# A minibinder for a phospholipid-binding protein

The starting design is a helical minibinder of 65 residues, modelled against a PBP-family phospholipid-binding protein from Asticcacaulis taihuensis.

Target sequence: MRFSLVIALMLSVCGPAAAKPFSVASPDIVNGAPAASMVLAQGYGLGCEGSNRAPVLTWSDVPAGTLSFLVTLYDKDAPTDVGFMHWVVANVPGNATGLSESELPSGALEPRTDMGRPGYVGICPPVGSTHAYLLTVKALNISHLPVDASTTPALAGFLAHEHVIGTATLRFNYGR

Starting binder sequence: SLEEMKELLKNPKIARLFEIYKKKYYGPDLPDEGEEHEEAMRKFYQVVEGITEEQLDKVLEFVEQ

Modelled complex:
């Protein structure tokens, strides 16, 4: 009789705390500060002198039923009607736990950015401004989006929209 | 531009995709005119600008499942 009461109390404590949030982090974004490697390289005529390298990403507590990911880096403060999409990575396999510095997982590809080409475009806000950036990982319940290197960022987002089952966001600011 | 979007909408496949887009983001009650309609057209142009016929066919097949 006494053993049943202790077991019931332990079970009730576990229930409400079980849902850890889907989250993303980067060794290249520490305390809200992006590494110089993420900044646009010299030679683009914009005055930035970074390395134009995509951040290393790790994510955890992936929603059950995830079959792929869509990863974006978005400047919400860019002076356009639609912000500026710096990076899009689609069809990242659902068993992935992040993105490495050097190569994409098998099956993943990079659609077009707002620079008009695929591939990571480093951050470079105008001198005297600070922009807010959103690095977002969307967990999708579908394994494949019908996208390619010429697909617009907006089309990639539209195709993913009804399939998103979780979102992890890493926010940071950068100014110069 | 809105003018380029009006020209694109003469293509029945693009017009069909726009109707799907409007229902998905704006719901069934979006007026066919006014500020919200023009915003929808402007945003949808970002989705389809430069789309190829092959891409358009794949996209329609995907979203109509």
């Amino acid at each position: 009789m006494r053993f049943s009461l202790v077991i019931a109390l332990m079970l009730s404590v576990c229930g409400p705390a079980a849902a850890k949030p889907f989250s993303v982090a980067s060794p290249d974004i520490v305390n809200g500060a992006p590494a110089a490697s993420m900044v646009l390289a010299q030679g683009y005529g914009l005055g930035c002198e970074g390395s134009n390298r995509a951040p290393v990403l790790t994510w955890s507590d992936v929603p059950a039923g995830t079959l792929s990911f869509l990863v974006t880096l978005y400047d919400k403060d860019a002076p356009t009607d639609v912000g500026f999409m710096h990076w899009v990575v689609a069809n990242v396999p659902g068993n992935a736990t992040g993105l490495s510095e050097s190569e994409l997982p098998s099956g993943a590809l990079e659609p077009r950015t707002d620079m008009g080409r695929p591939g990571y475009v480093g951050i470079c806000p105008p001198v005297g401004s600070t922009h807010a950036y959103l690095l977002t990982v969307k967990a999708l319940n579908i394994s494949h989006l019908p996208v390619d290197a010429s697909t617009t960022p907006a089309l990639a987002g539209f195709l993913a929209h009804e399939h998103v089952i979780g979102t992890a966001t890493l926010r940071f600011n950068y100014g110069r | 531009s809105l003018e380029e979007m009006k020209e694109l909408l003469k293509n029945p496949k693009i017009a069909r995709l726009f109707e799907i887009y409007k229902k998905k983001y704006y719901g069934p009650d979006l007026p066919d005119e006014g500020e919200e309609h023009e915003e929808a057209m402007r945003k949808f142009y970002q989705v389809v600008e430069g789309i190829t016929e092959e891409q358009l066919d794949k996209v329609l097949e995907f979203v109509e499942q």

The binder's second helix lies across the target's F158. Its third helix meets the target around T152 and A154, and E49, in the loop that follows, forms a salt bridge with the target's R112. Its fourth helix covers a mostly nonpolar patch that includes the target's I142, P146, L155 and L159.

All structures and binding effects described here come from computational prediction, and none from laboratory measurement. Each round edits the best design so far and is compared with it.

## Round 1

The edit is V to R at position 47, in the third helix. The valine lies against the target's A154, L155 and F158, and its backbone hydrogen-bonds to T152.

With this edit, predicted binding weakens sharply, and the model cannot place the binder reliably. A long, charged side chain probably finds neither room nor a partner in this nonpolar site. Valine stays.

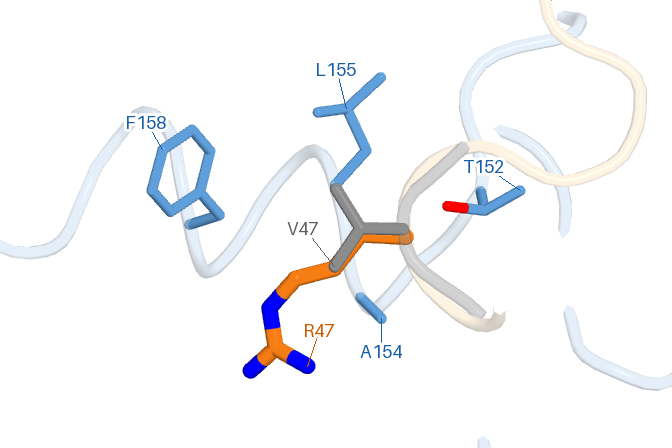
V to R at position 47 beside the target's T152, A154, L155 and F158, with the old side chain gray, the new one orange and target residues blue. These views use one predicted model apiece and draw its polar contacts as dashes; the text counts only contacts that most of the models share.

## Round 2

The edits are K to M at position 24, Y to A at position 25 and K to E at position 58. In the second helix, K24 touches the target's F158 and E162, and Y25 touches F158 and H161. K58, in the fourth helix, grazes P146.

If these edits go ahead, the variant is expected to roughly match the best design so far. A25 has no lasting contact, but M24 reaches H161 as well as F158 and E162, perhaps compensating for the missing ring. E58 remains peripheral. The edits are not kept.

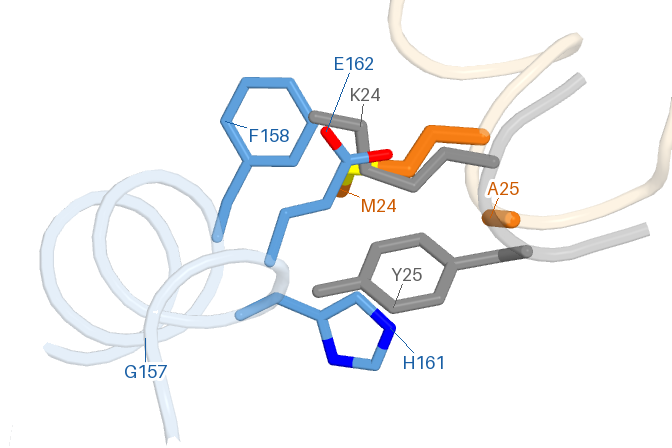
K to M at position 24 and Y to A at position 25, with the target's G157, F158, H161 and E162.

## Round 3

The edit is F to L at position 62, in the fourth helix. The phenylalanine nestles among the target's I142, P146, L159 and H163.

Introducing leucine greatly lowers predicted affinity and leaves the binder's placement uncertain. Leucine is also hydrophobic, so the site probably needs the size and flat shape of the ring. Phenylalanine stays.

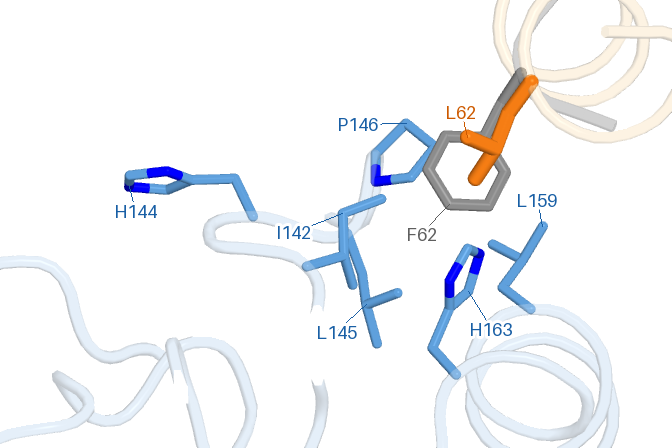
F to L at position 62, with the target's I142, H144, L145, P146, L159 and H163.

## Round 4

The edits are L to N at position 17, Y to S at position 21 and R to H at position 42. L17 and Y21, a turn apart in the second helix, both rest on the target's F158. R42, in the third helix, has no consistent target contact.

Together the edits decrease computed affinity by a large margin, and no dependable complex emerges. Small polar side chains would cover F158 poorly, which is a plausible cause, although no edit is tested alone. All are discarded.

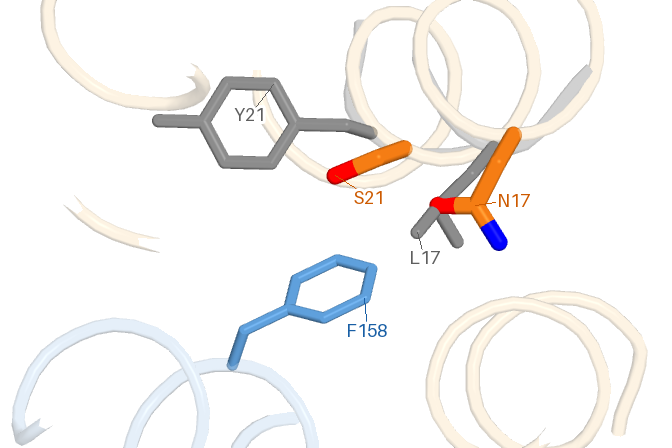
Y to S at position 21 and L to N at position 17 near the target's F158, with the variant overlaid on the earlier design's pose.

## Round 5

The edits are Y to M at position 21 and F to E at position 62. They replace the rings that meet the target's F158 and the patch around I142 and L159, respectively.

The predicted verdict for binding is severe impairment, again without a trustworthy placement. Burying glutamate among nonpolar residues is likely to be costly, and round 3 already shows that position 62 is sensitive. The methionine's share is unknown, and neither edit is kept.

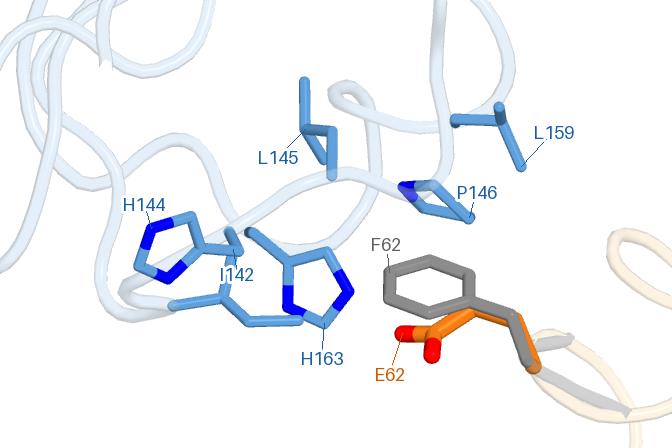
F to E at position 62, with the target's I142, H144, L145, P146, L159 and H163.

## Round 6

The edits are L to I at position 17, Y to R at position 25 and Q to K at position 55. L17 and Y25 flank the target's F158, with Y25 also touching H161. Q55, in the fourth helix, hydrogen-bonds to D148 and S150.

Carrying these edits, the design is probably a weaker binder than the best design so far. K55 forms a salt bridge with D148 and hydrogen bonds to S150 and T151, and I17 still meets F158. However, R25 makes no lasting contact, and the binder's V59 loses the target's L159. The new polar contacts may not repay the lost packing. The edits are dropped.

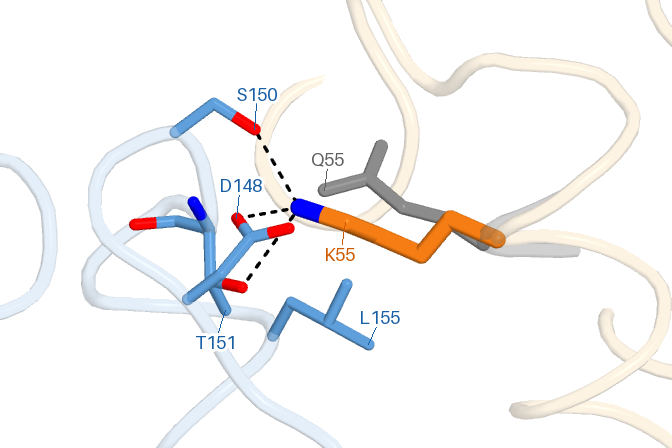
Q to K at position 55, with the target's D148, S150, T151 and L155.

## Round 7

The edits are M to A at position 5, Y to W at position 21 and H to F at position 37. Y21 rests on the target's F158, while M5 and H37, in the first and third helices, have no regular target contact.

With these edits, predicted binding improves. W21 keeps the contact with F158, and A5 and F37 stay off the interface. Meanwhile, the binder's Y25 loses H161, and Q55 loses its hydrogen bond to D148. These contacts do not explain the gain, which may arise within the binder's own fold. All three edits are carried forward.

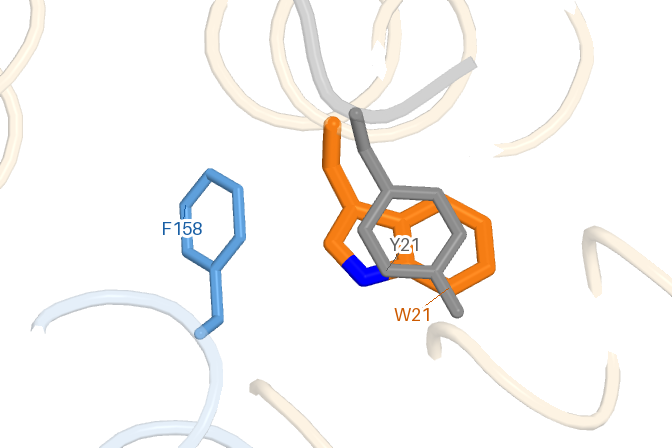
Y to W at position 21, with the target's F158.

## Round 8

The edits are L to V at position 17 and K to L at position 58. In this design, L17 only brushes the target's F158, and K58 only brushes P146.

If the edits go ahead, the best design so far is expected to remain the better binder. Both contacts stay marginal and offer no explanation. Valine generally favors helices less than leucine does, which might contribute. Neither edit is kept.

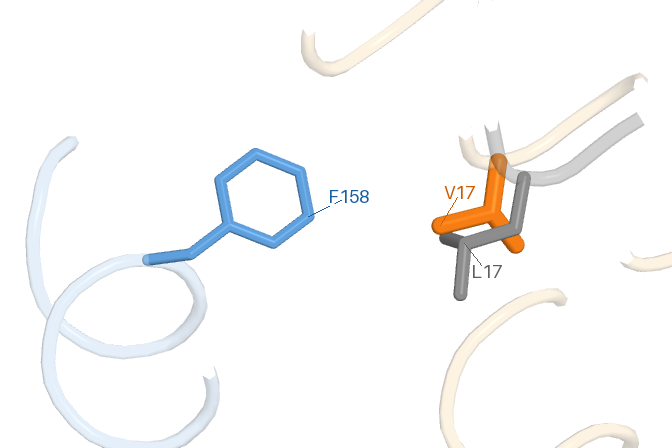
L to V at position 17, with the target's F158.

## Round 9

The edits are Y to W at position 25 and K to E at position 58. Y25 lies against the target's F158, and K58 skims P146.

Introducing the pair lowers predicted affinity, even though W25 touches H161 as well as F158. E58 remains at the fringe. Because it also appears in the neutral round 2, the bulky tryptophan is the likelier cause, though the backgrounds differ. Both edits are discarded.

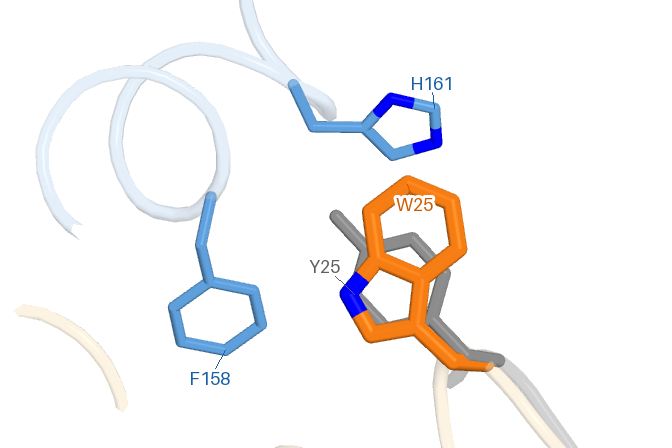
Y to W at position 25, with the target's F158 and H161.

## Round 10

The edits are Y to M at position 25, where the ring meets the target's F158, and E to D at position 39, a third-helix site without lasting target contact.

These edits increase computed affinity. M25 keeps the contact with F158, D39 stays off the interface, and the binder's V63 slips away from F158. A flexible nonpolar chain may fit here more easily than a ring, but the effects of the two edits cannot be separated. Both are carried forward.

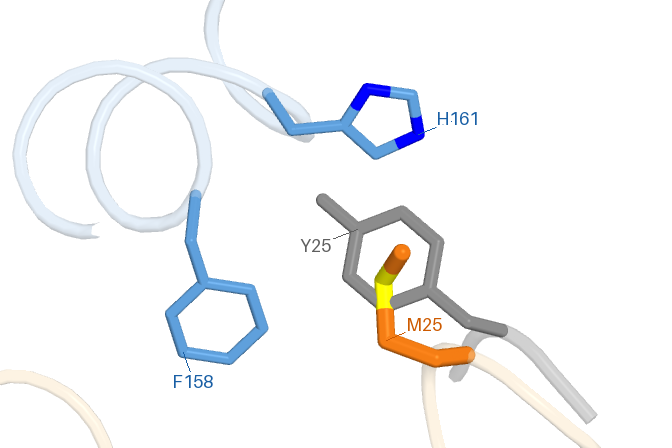
Y to M at position 25, with the target's F158 and H161.

## Round 11

The edit is W to F at position 21, where tryptophan lies on the target's F158.

The predicted verdict for binding is essentially no change. F21 holds the same contact, while the binder's M25 gains H161 and V47 gains F158. The smaller ring appears sufficient, but with no clear advantage, tryptophan stays.

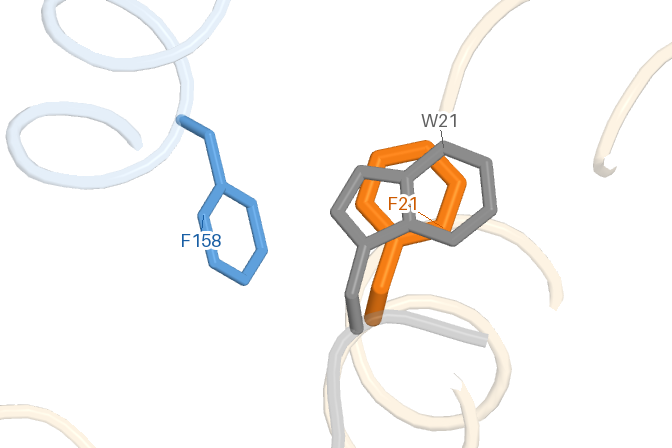
W to F at position 21, with the target's F158.

## Round 12

The edit is W to Y at position 21, returning the starting residue to its place against the target's F158.

Carrying tyrosine, the design is probably a stronger binder than the best design so far. Y21 meets F158, and the binder's M25 reaches H161. Phenylalanine allows those contacts too, so they do not explain tyrosine's advantage; its hydroxyl may suit a partly exposed site. The result also casts doubt on tryptophan as the source of the gain in round 7. Tyrosine is kept.

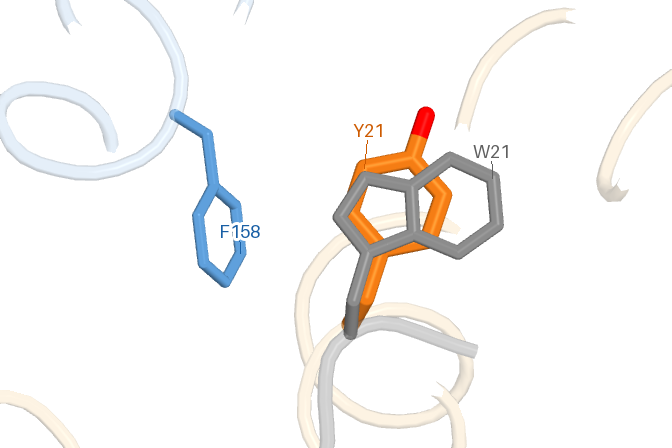
W to Y at position 21, with the target's F158.

## Round 13

The edits are Q to H at position 46, Q to M at position 55 and V to A at position 59. The backbone of Q46, in the third helix, hydrogen-bonds to the target's T152. Q55 now hydrogen-bonds to the backbone of P146, and V59, a turn further along, touches L155 and L159.

With these edits, predicted binding improves. H46 keeps the backbone bond and adds contact with V82. M55 stretches along P146, V147, D148 and L155, while A59 only grazes L155 and L159. The binder's F62 also gains the target's L145, so a smaller residue at 59 may let the helix settle more closely. All three edits are carried forward.

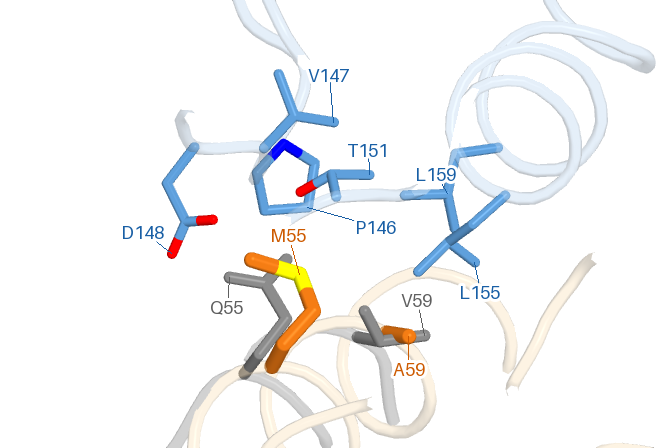
Q to M at position 55 and V to A at position 59, with the target's P146, V147, D148, T151, L155 and L159.

## Round 14

The edits are A to H at position 59 and F to L at position 62. A59 lightly touches the target's L155 and L159, and F62 fits among I142, L145, P146, L159 and H163.

If these edits go ahead, the best design so far is expected to be much the better binder. H59 hydrogen-bonds to the backbone of P146 and presses against P146, L155 and L159. But L62 retains only P146 and L159, and the binder's M55 loses L155. As in round 3, leucine seems unable to fill the ring's place, and histidine may add crowding. Neither edit is kept.

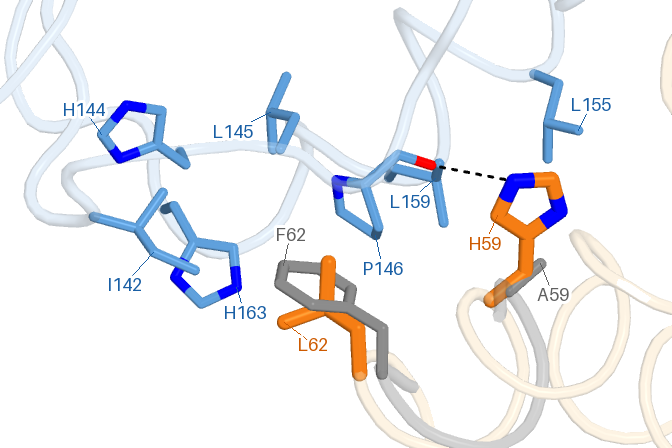
F to L at position 62 and A to H at position 59, with the target's I142, H144, L145, P146, L155, L159 and H163.

## Round 15

The edits are L to K at position 17, E to Q at position 49 and A to I at position 59. L17 grazes the target's F158, E49 forms the salt bridge with R112, and A59 sits near L155 and L159.

Introducing them lowers predicted affinity steeply, and the model finds no convincing arrangement of the complex. Charge near F158, loss of the salt bridge and added bulk at 59 could each contribute. All are discarded.

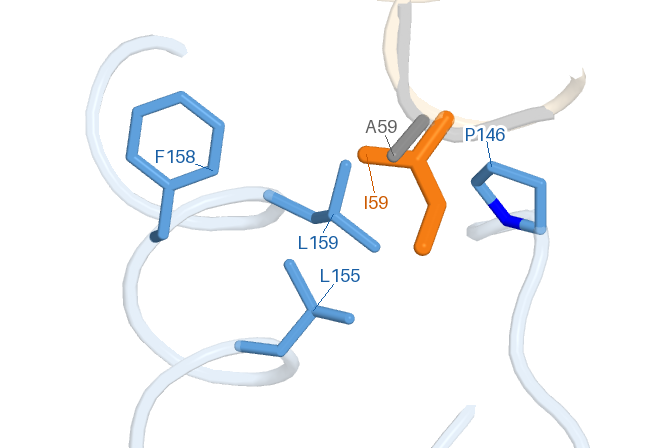
A to I at position 59, with the target's P146, L155, F158 and L159.

## Round 16

The edits are S to G at position 1, H to Q at position 46 and M to Q at position 55. S1 has no regular target contact. H46 meets the target's V82 and T152, and M55 lies along P146, V147, D148 and L155.

The edits leave computed affinity about unchanged. G1 stays off the interface, Q46 makes the same contacts as histidine, and Q55 hydrogen-bonds to D148 and S150. The binder's I51 also picks up the target's L155. Since both glutamines return at little apparent cost, A59 may account for the gain in round 13, although it is never tested alone. These edits are not kept.

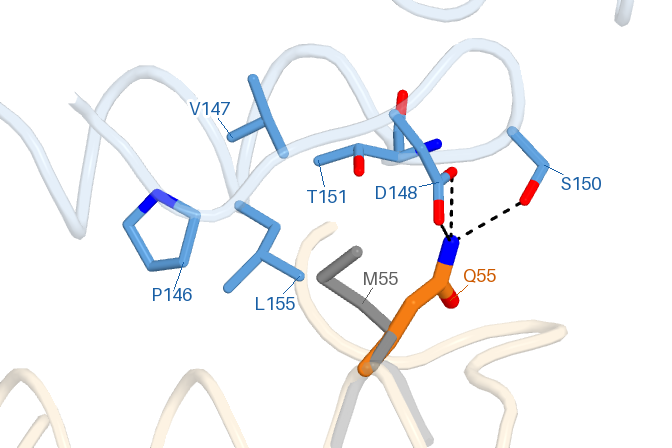
M to Q at position 55, with the target's P146, V147, D148, S150, T151 and L155.

## The best design

The design from round 13 is the best overall. It is predicted to bind far better than the start, and its interface is modelled with confidence. It differs from the start in carrying A5, M25, F37, D39, H46, M55 and A59.

Final binder sequence: SLEEAKELLKNPKIARLFEIYKKKMYGPDLPDEGEEFEDAMRKFYHVVEGITEEMLDKALEFVEQ

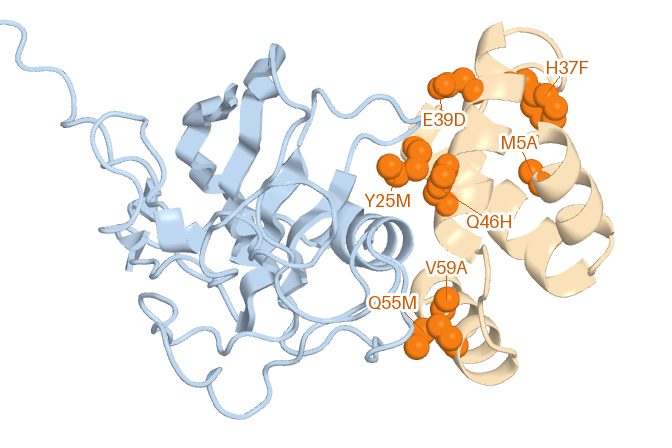
The whole final complex, with the target pale blue, the binder pale orange and side chains that differ from the start shown as orange spheres.

## What this target wants from a binder

The predictions favor nonpolar cover along the target's A154, L155, F158 and L159. The clearest preferences, each backed by a single edit, are at binder positions 62 and 47. Position 62 favors phenylalanine, reaching I142, L145, P146, L159 and H163, and leucine is a poor substitute. Position 47 suits a compact nonpolar residue such as valine, with its backbone bonded to T152, and arginine is best avoided there.

Around the target's F158, the predictions favor an aromatic ring at binder position 21, preferably tyrosine, supported by methionine at 25 and valine at 63. The binder's K24 and E49 form salt bridges with the target's E162 and R112, though neither is tested alone. Position 46 accepts histidine or glutamine, and position 55 accepts either methionine's packing or glutamine's hydrogen bonds.

The evidence from combined edits is less certain, but it favors keeping leucine at 17 and a small residue at 59. It also argues against tryptophan or arginine at 25 and glutamate at 62. An added salt bridge or hydrogen bond is not expected to help much if the nonpolar fit around it suffers.